Student: What chemical problem does the site on this Astrocoeniina chromo domain-containing protein pose for a nanobody?

Tutor: It mixes greasy and charged surfaces. Helices display leucines, an isoleucine and aromatic rings beside both acidic and basic side chains, with loops alongside. A binder must cover the hydrocarbon without stranding polar groups. Nothing here is measured in a lab: structures and effects alike are computed.

Student: The target sequence is: MSDLVGFEVPKMDWTPGPDLLTRFKRFRQKCELLLDGPLKARDGTQKCKYVLLWSGDYGIDLFNTWSLTEDQQKDLKEYWKRFEDHVKPQANHILNRYYLRGLKQNNRP

The starting nanobody, numbered sequentially rather than by an antibody scheme, is: EVQLVESGGGLVQAGDSLRLSCTASGRTSNRYAVAWFRQAPGKEREFVSVIILILDLTDYADSVRGRFSISADSAKNTVYLQMNSLKPEDTAVYYCAVIKDPRGFLSRRPRAYDHWGQGTQVTVSS

Here is the predicted structure of the unmutated complex.
């Protein structure tokens, strides 16, 4: 029997907040249990579609903005990277850009 | 409210092909899952195939995998079940059914489905 009866369904909670990244990591772990267990025989395209299903409407809408190539659409690592980048704190990106601009201005031989 | 009408059933011989249609009217959405179930006399209703429309994510019962194919035509609000290499054990009433929020898996349990069609008879003679 290939049905998934008895397994807890992963569901991503996209609510903004300080624990968003933690909720994403837990969502990913739950997905991987199913993908490496009862769904291990599914191909990459199907596994990616299961993750999109479990991510809900918000995750599907994000996917539709990514313009992935055919090869990327079969690669679950691409989905995890894109989702994780979306949930990371914006302050780190702003700080890193500011720091890099400062290094450029101060370096004279 | 969504309403479902199956069509395309009939009497065929073993080895033949048949295509069933499930046409939806009323409130429809590409976020629905549409499934085919079948019920043979004296047996419980069993899962055949499912499609989640927005993802084109499909699955099949092992007994039909490789022989049956599910697809959708969104312009016609219609889901098809192409049944090839039919066997006498495929004889059943075929039902289409809808789950409006399929996040909870490609469910194979009839109780998970919100709306059902009236069914169409498929009979495969040897």
């Amino acid at each position: 029997m290939s049905d998934l009866v008895g397994f807890e369904v992963p569901k991503m909670d996209w609510t903004p907040g300080p624990d968003l990244l933690t909720r994403f990591k837990r969502f990913r772990q739950k997905c991987e249990l199913l993908l490496d267990g009862p769904l291990k025989a599914r191909d990459g395209t199907q596994k990616c579609k299961y993750v999109l299903l479990w991510s809900g409407d918000y995750g599907i809408d994000l996917f539709n903005t990514w313009s992935l190539t055919e090869d990327q659409q079969k690669d679950l690592k691409e989905y995890w990277k894109r989702f994780e980048d979306h949930v990371k704190p914006q302050a780190n990106h702003i700080l890193n850009r500011y720091y890099l601009r400062g290094l450029k201005q101060n370096n004279r031989p | 409210e969504v309403q479902l009408v199956e069509s395309g059933g009939g009497l065929v011989q073993a080895g033949d092909s048949l295509r069933l249609s499930c046409t939806a009217s009323g409130r429809t959405s590409n976020r629905y899952a549409v499934a085919w179930f079948r019920q043979a006399p004296g047996k419980e209703r069993e899962f055949v195939s499912v499609i989640i429309l927005i993802l084109d994510l499909t699955d099949y019962a092992d007994s039909v995998r490789g022989r049956f194919s599910i697809s959708a035509d969104s312009a016609k609000n219609t889901v098809y079940l192409q049944m090839n290499s039919l066997k006498p054990e495929d004889t059943a009433v075929y039902y289409c059914a809808v789950i409006k929020d399929p996040r909870g898996f490609l469910s194979r349990r009839p109780r998970a489905y919100d709306h059902w069609g009236q069914g169409t008879q498929v009979t495969v003679s040897s």

This is the initial reference, the best design so far, on which each trial builds. In the binder, T28 in CDR1 has no lasting contact, while L57 in CDR2 rests against target Q46, K49 and Y50. Is binding enhanced by T28L/L57I?

Tutor: No, predicted binding is greatly diminished. L28 also makes no lasting contact. I57 keeps target K49 and Y50 but trades Q46 for L53, and binder R31 loses its packing against target D57. Isoleucine's earlier branch may shift the fit, though the two changes cannot be separated.

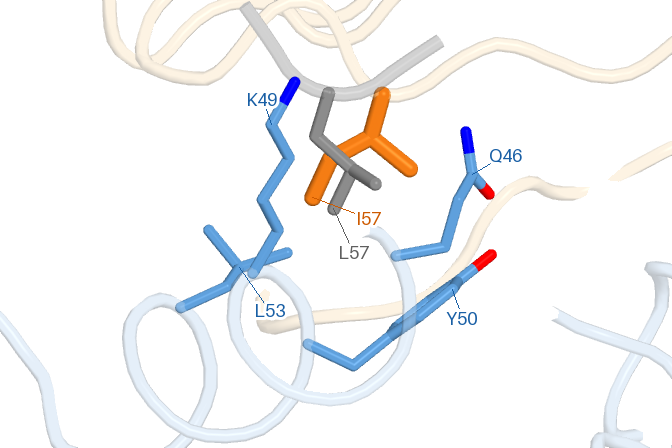
L57I beside target Q46, K49, Y50 and L53, with the old side chain gray, the new one orange and target residues blue. Each close-up shows one of several predicted models, with close polar atoms joined by dashes; the text goes by what most predictions agree on, which may be fewer bonds.

Student: Binder L55 in CDR2 lies against target L52, L53 and I60, and its backbone hydrogen-bonds to K49. Does L55D make a weaker binder?

Tutor: Yes, much weaker by prediction, and the model cannot place it reliably. A carboxylate among these greasy side chains would probably give up water with little in return.

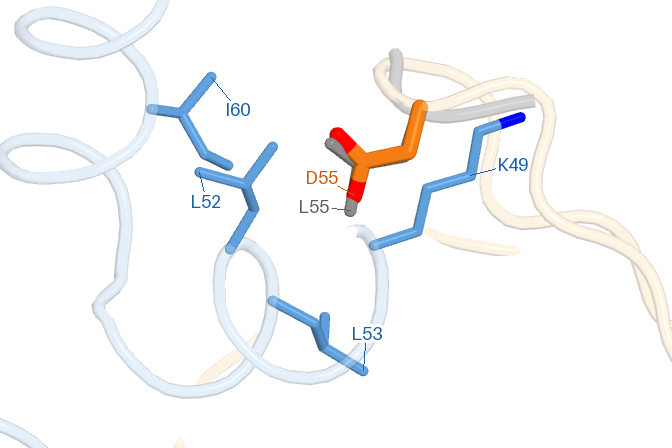
L55D, laid onto the reference pose, with target K49, L52, L53 and I60.

Student: Back to binder L57, against target Q46, K49 and Y50. Would you classify L57S as affinity-enhancing, affinity-reducing or neutral?

Tutor: Strongly affinity-reducing in the prediction, with no trustworthy binding geometry. Serine is probably too small and polar to cover the tyrosine ring and the lysine's hydrocarbon stem.

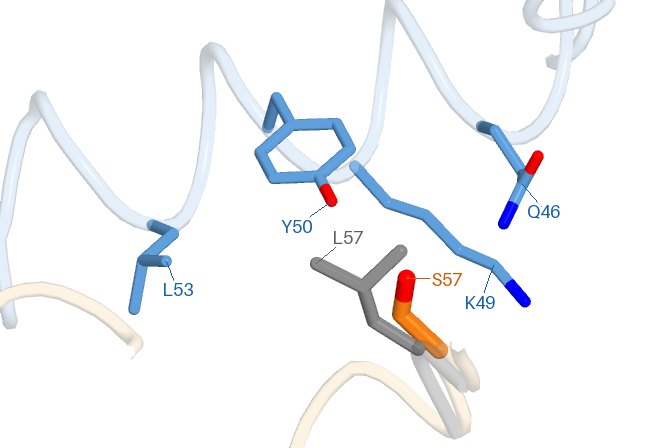
L57S, laid onto the reference pose, with target Q46, K49, Y50 and L53.

Student: In the binder's CDR3, L106 touches target Y50, and R111 has no regular partner. Does L106Q/R111E compromise recognition?

Tutor: No, predicted recognition improves, and this becomes the reference. Q106 only grazes target V9, and E111 has no regular partner either, so the contacts explain little. Glutamine's polarity or the charge reversal could be responsible.

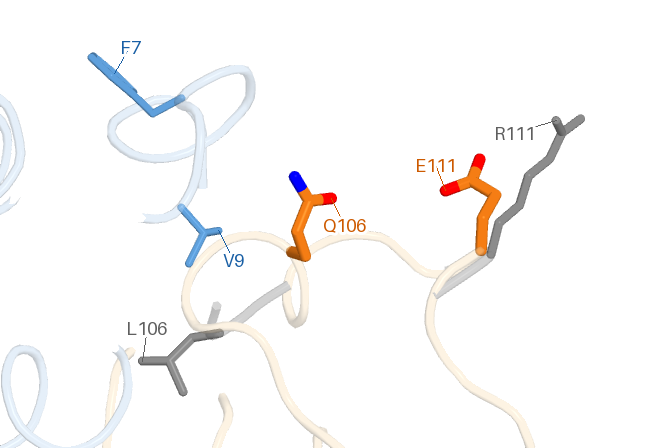
L106Q/R111E with target F7 and V9, the old binder laid onto the new pose.

Student: Binder I52 in CDR2 leans on target L53. Should I expect I52V to leave binding intact, or change it?

Tutor: Expect a change for the better, so it is carried forward. V52 still meets target L53, and binder P102, R103 and F105 now pack there too, although F105 leaves target L4. Removing one carbon may let CDR3 settle around that leucine.

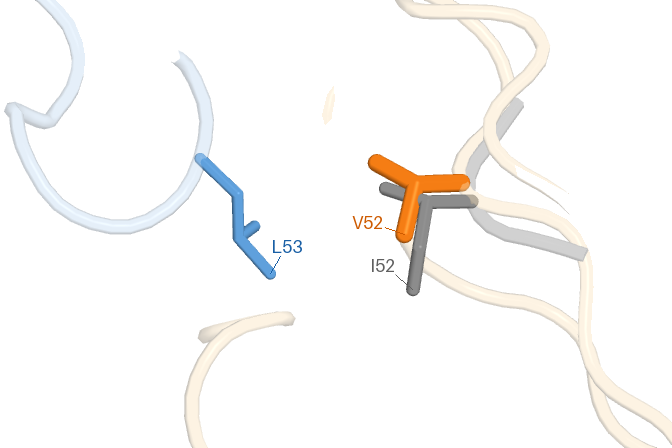
I52V next to target L53.

Student: Binder L55 covers target L52, L53 and I60, while R103 in CDR3 lies along target V9, K11, L53 and W54, its charge near K11's. After L55Y/R103Q, does the binder attach better?

Tutor: No, it is predicted to attach far less well, and its placement is uncertain. Tyrosine may be too bulky for leucine's spot, or glutamine too short to replace arginine's packing, even though it removes a possible repulsion.

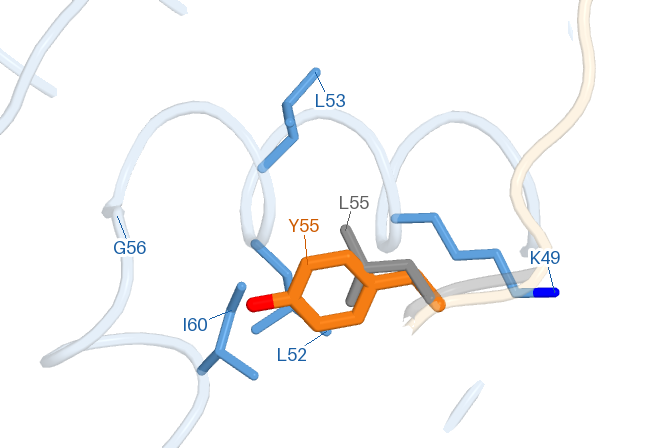
L55Y, laid onto the reference pose, with target K49, L52, L53, G56 and I60.

Student: Binder R31 in CDR1 packs against target D57 and forms salt bridges with D57 and D61. Is binding enhanced by R31H?

Tutor: No, computed binding is diminished. H31 just brushes target D57, and both bridges go. Binder R103 also leaves target V9 and K11 and gains G56. Histidine, shorter and mostly uncharged, presumably cannot serve the acidic pair.

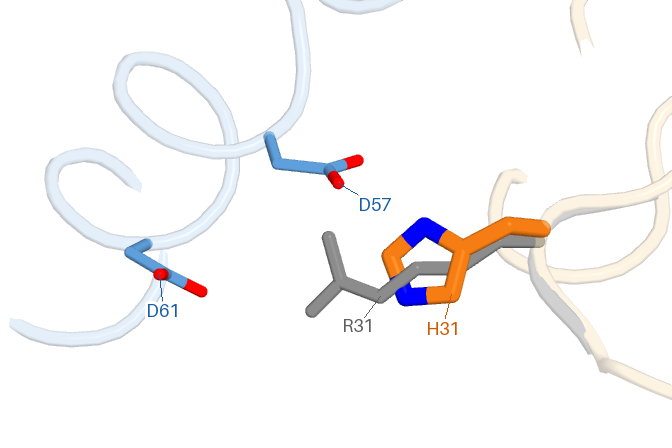
R31H with target D57 and D61.

Student: Binder R31 bridges those aspartates, and F105 in CDR3 sits against target Y50 and L53. Does R31Y/F105H make a weaker binder?

Tutor: Yes, far weaker in the model, which finds no convincing arrangement. Tyrosine cannot form salt bridges there, and histidine brings polarity to a greasy contact. Either or both could matter.

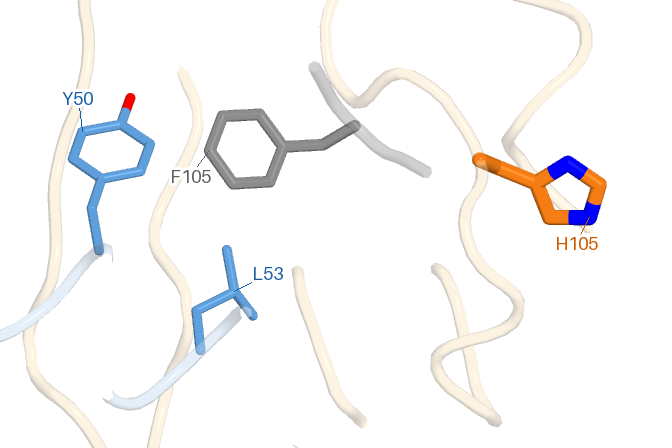
F105H, laid onto the reference pose, with target Y50 and L53.

Student: Binder Y113 in CDR3 makes no persistent target contact. How would you classify the effect of Y113F on affinity?

Tutor: As predicted to be affinity-enhancing, and it joins the reference. F113 makes no persistent contact either, so the interface offers no explanation. Losing the hydroxyl might affect how CDR3 sits on the nanobody.

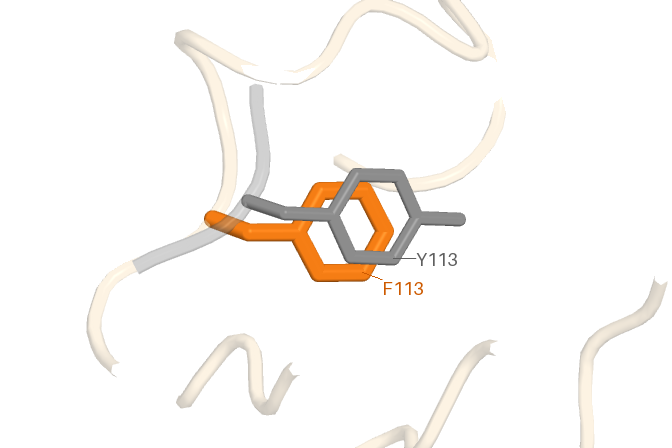
Y113F, with no target residue close enough to be drawn.

Student: Binder I54 in CDR2 packs against target I60. Does I54S compromise recognition?

Tutor: Yes, modelled recognition is compromised. S54 keeps only a faint touch on target I60, probably because it offers so little hydrocarbon.

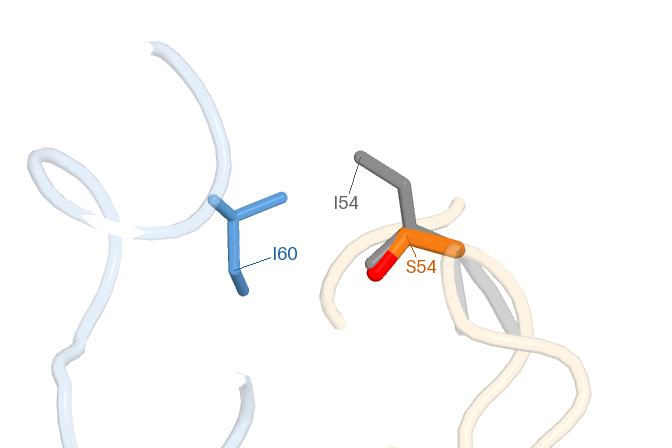
I54S beside target I60.

Student: Should I expect I54L, at that same contact with target I60, to leave binding intact or change it?

Tutor: Expect a large change for the worse. L54 has no stable contact. Binder R31 loses its packing on target D57 and its bridge to D61, and binder R108 leaves target V5. Leucine is isoleucine's isomer, so shape seems to matter as well as greasiness.

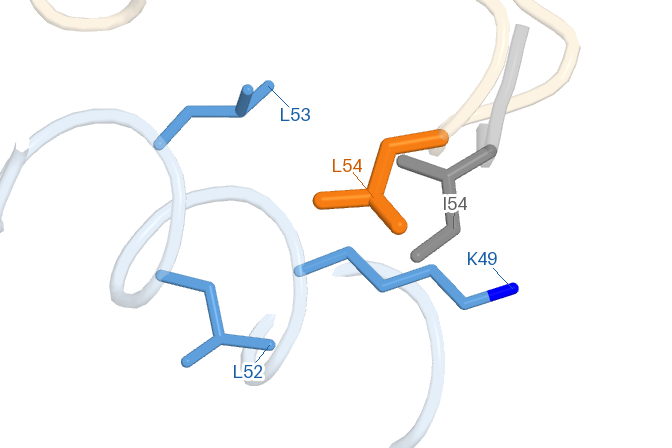
I54L with target K49, L52 and L53, the old binder laid onto the new pose.

Student: And with I54P replacing the isoleucine against target I60, does the binder attach better?

Tutor: No, predicted attachment is much poorer. P54 holds no lasting contact, although binder R31 now reaches target I60 and R108 reaches target M1. Proline's ring may constrain the loop while failing to replace isoleucine's packing.

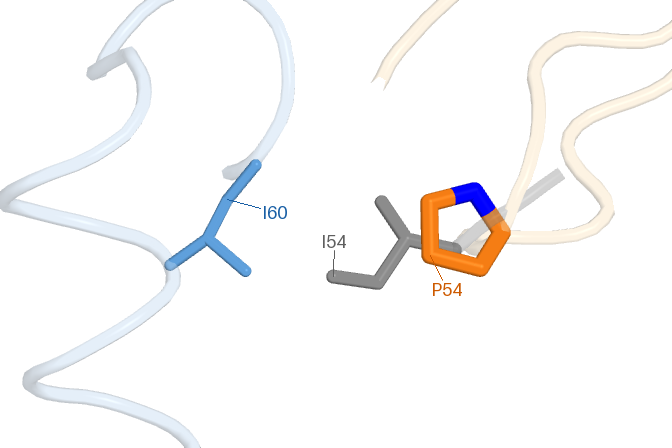
I54P with target I60.

Student: Binder L55 covers target L52, L53 and I60. In the current reference, Q106 packs against target L4 and V9 and hydrogen-bonds to W54. Is binding enhanced by L55G/Q106L?

Tutor: No, predicted binding is sharply diminished, with no dependable pose. Glycine removes the side chain covering the greasy patch, and leucine cannot make glutamine's hydrogen bond. This trial cannot apportion the loss.

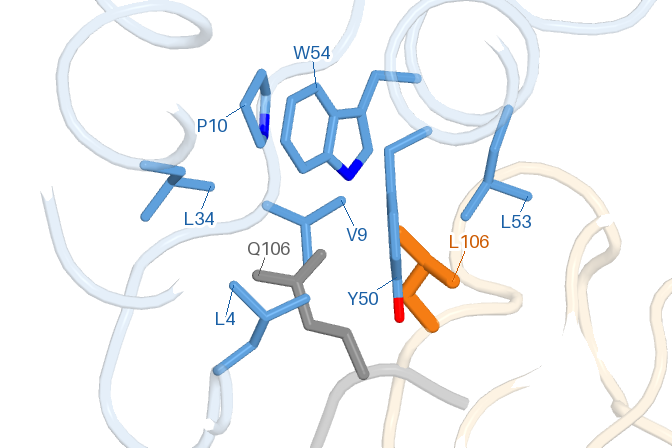
Q106L, laid onto the reference pose, with target residues including L4, V9, Y50 and W54.

Student: Binder I54 touches target I60, and Q106 meets target L4, V9 and W54. Does I54Y/Q106L make a weaker binder?

Tutor: Yes, it is predicted to be weaker. Y54 still packs against target I60. L106 touches target L4, V9 and Y50 but lacks the bond to W54, which may be the cost, though neither change is isolated. Since Q106L allows a pose here, glycine looks the likelier cause of the previous collapse.

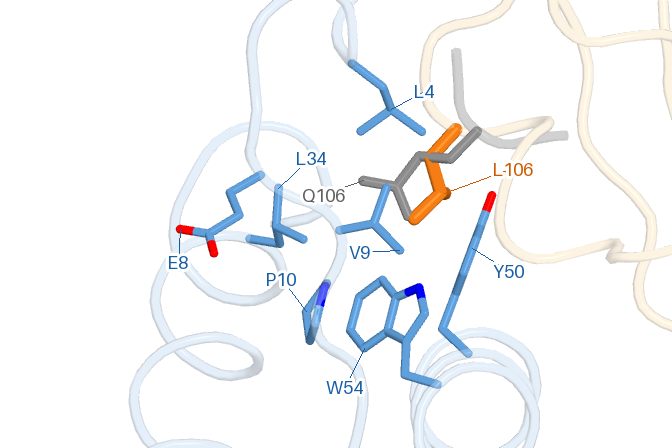
Q106L with target residues including L4, V9, Y50 and W54.

Student: Binder D59 in CDR2 forms a salt bridge with target R42 and a hydrogen bond with Y50. How would you classify D59N?

Tutor: Strongly affinity-reducing by prediction, and the complex cannot be modelled with confidence. Asparagine is about the same size but neutral, so the charge probably matters, especially with binder R65 and R108 able to repel target R42.

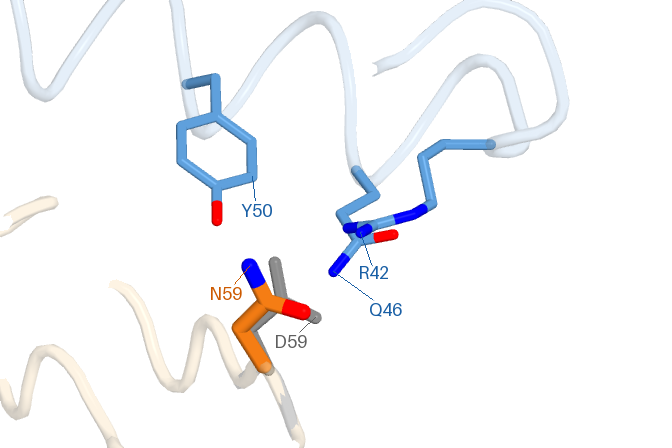
D59N, laid onto the reference pose, with target R42, Q46 and Y50.

Student: Binder D56 in CDR2 hydrogen-bonds to target K49 through its backbone. Does D56L compromise recognition?

Tutor: Yes, predicted recognition is severely compromised, with no credible placement. Leucine could make the same backbone bond, so that contact does not explain it. Aspartate may support the loop's turn, or its charge may suit the nearby lysine.

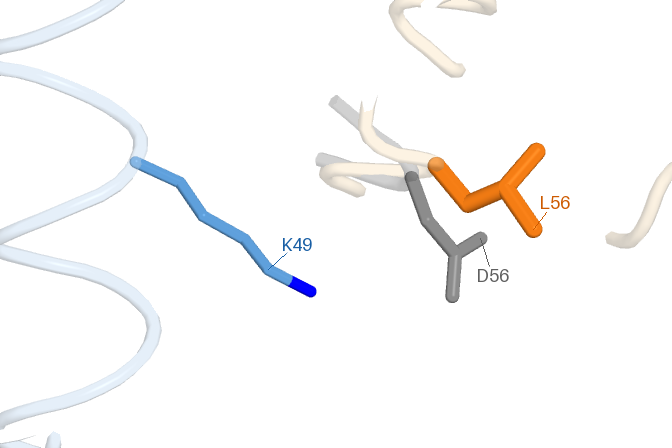
D56L, laid onto the reference pose, with target K49.

Student: Which design is best overall?

Tutor: The one carrying I52V/L106Q/R111E/Y113F. It is predicted to bind far better than the start, with a confidently modelled interface. Its sequence is: EVQLVESGGGLVQAGDSLRLSCTASGRTSNRYAVAWFRQAPGKEREFVSVIVLILDLTDYADSVRGRFSISADSAKNTVYLQMNSLKPEDTAVYYCAVIKDPRGFQSRRPEAFDHWGQGTQVTVSS

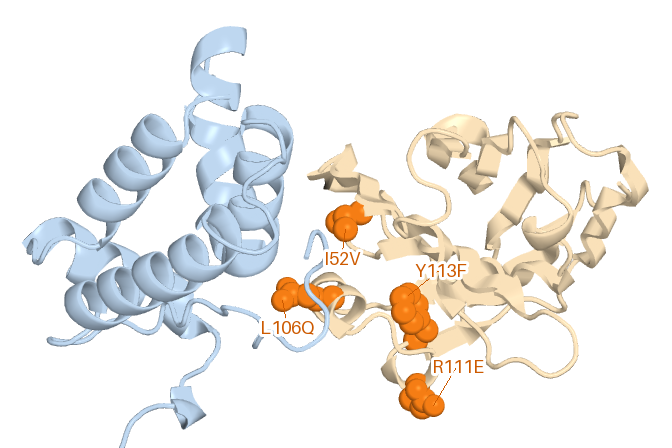
The final complex, target pale blue and binder pale orange, with side chains that differ from the start as orange spheres.

Student: So what does this target want from a binder?

Tutor: The predictions favor a closely shaped, greasy CDR2 flanked by complementary charges. Binder L55 covers target L52, L53 and I60, and L57 covers target K49, Y50 and L53. Isoleucine suits binder position 54, against target I60, while the smaller valine at 52 appears to let CDR3 gather around target L53. For charge, they favor binder R31 facing target D57 and D61, and binder D59 facing target R42, along with D56 near target K49.

In CDR3, the favored design has F105 and R103 packing around target L53, and Q106 bonding to target W54, though those residues were only varied alongside others. Its E111 and F113 make no lasting target contact, and only F113 has a predicted benefit shown on its own.

The predictions argue against small polar side chains at binder positions 54, 55 and 57, against removing the charges at 31, 56 and 59, and against assuming that one greasy shape can stand in for another.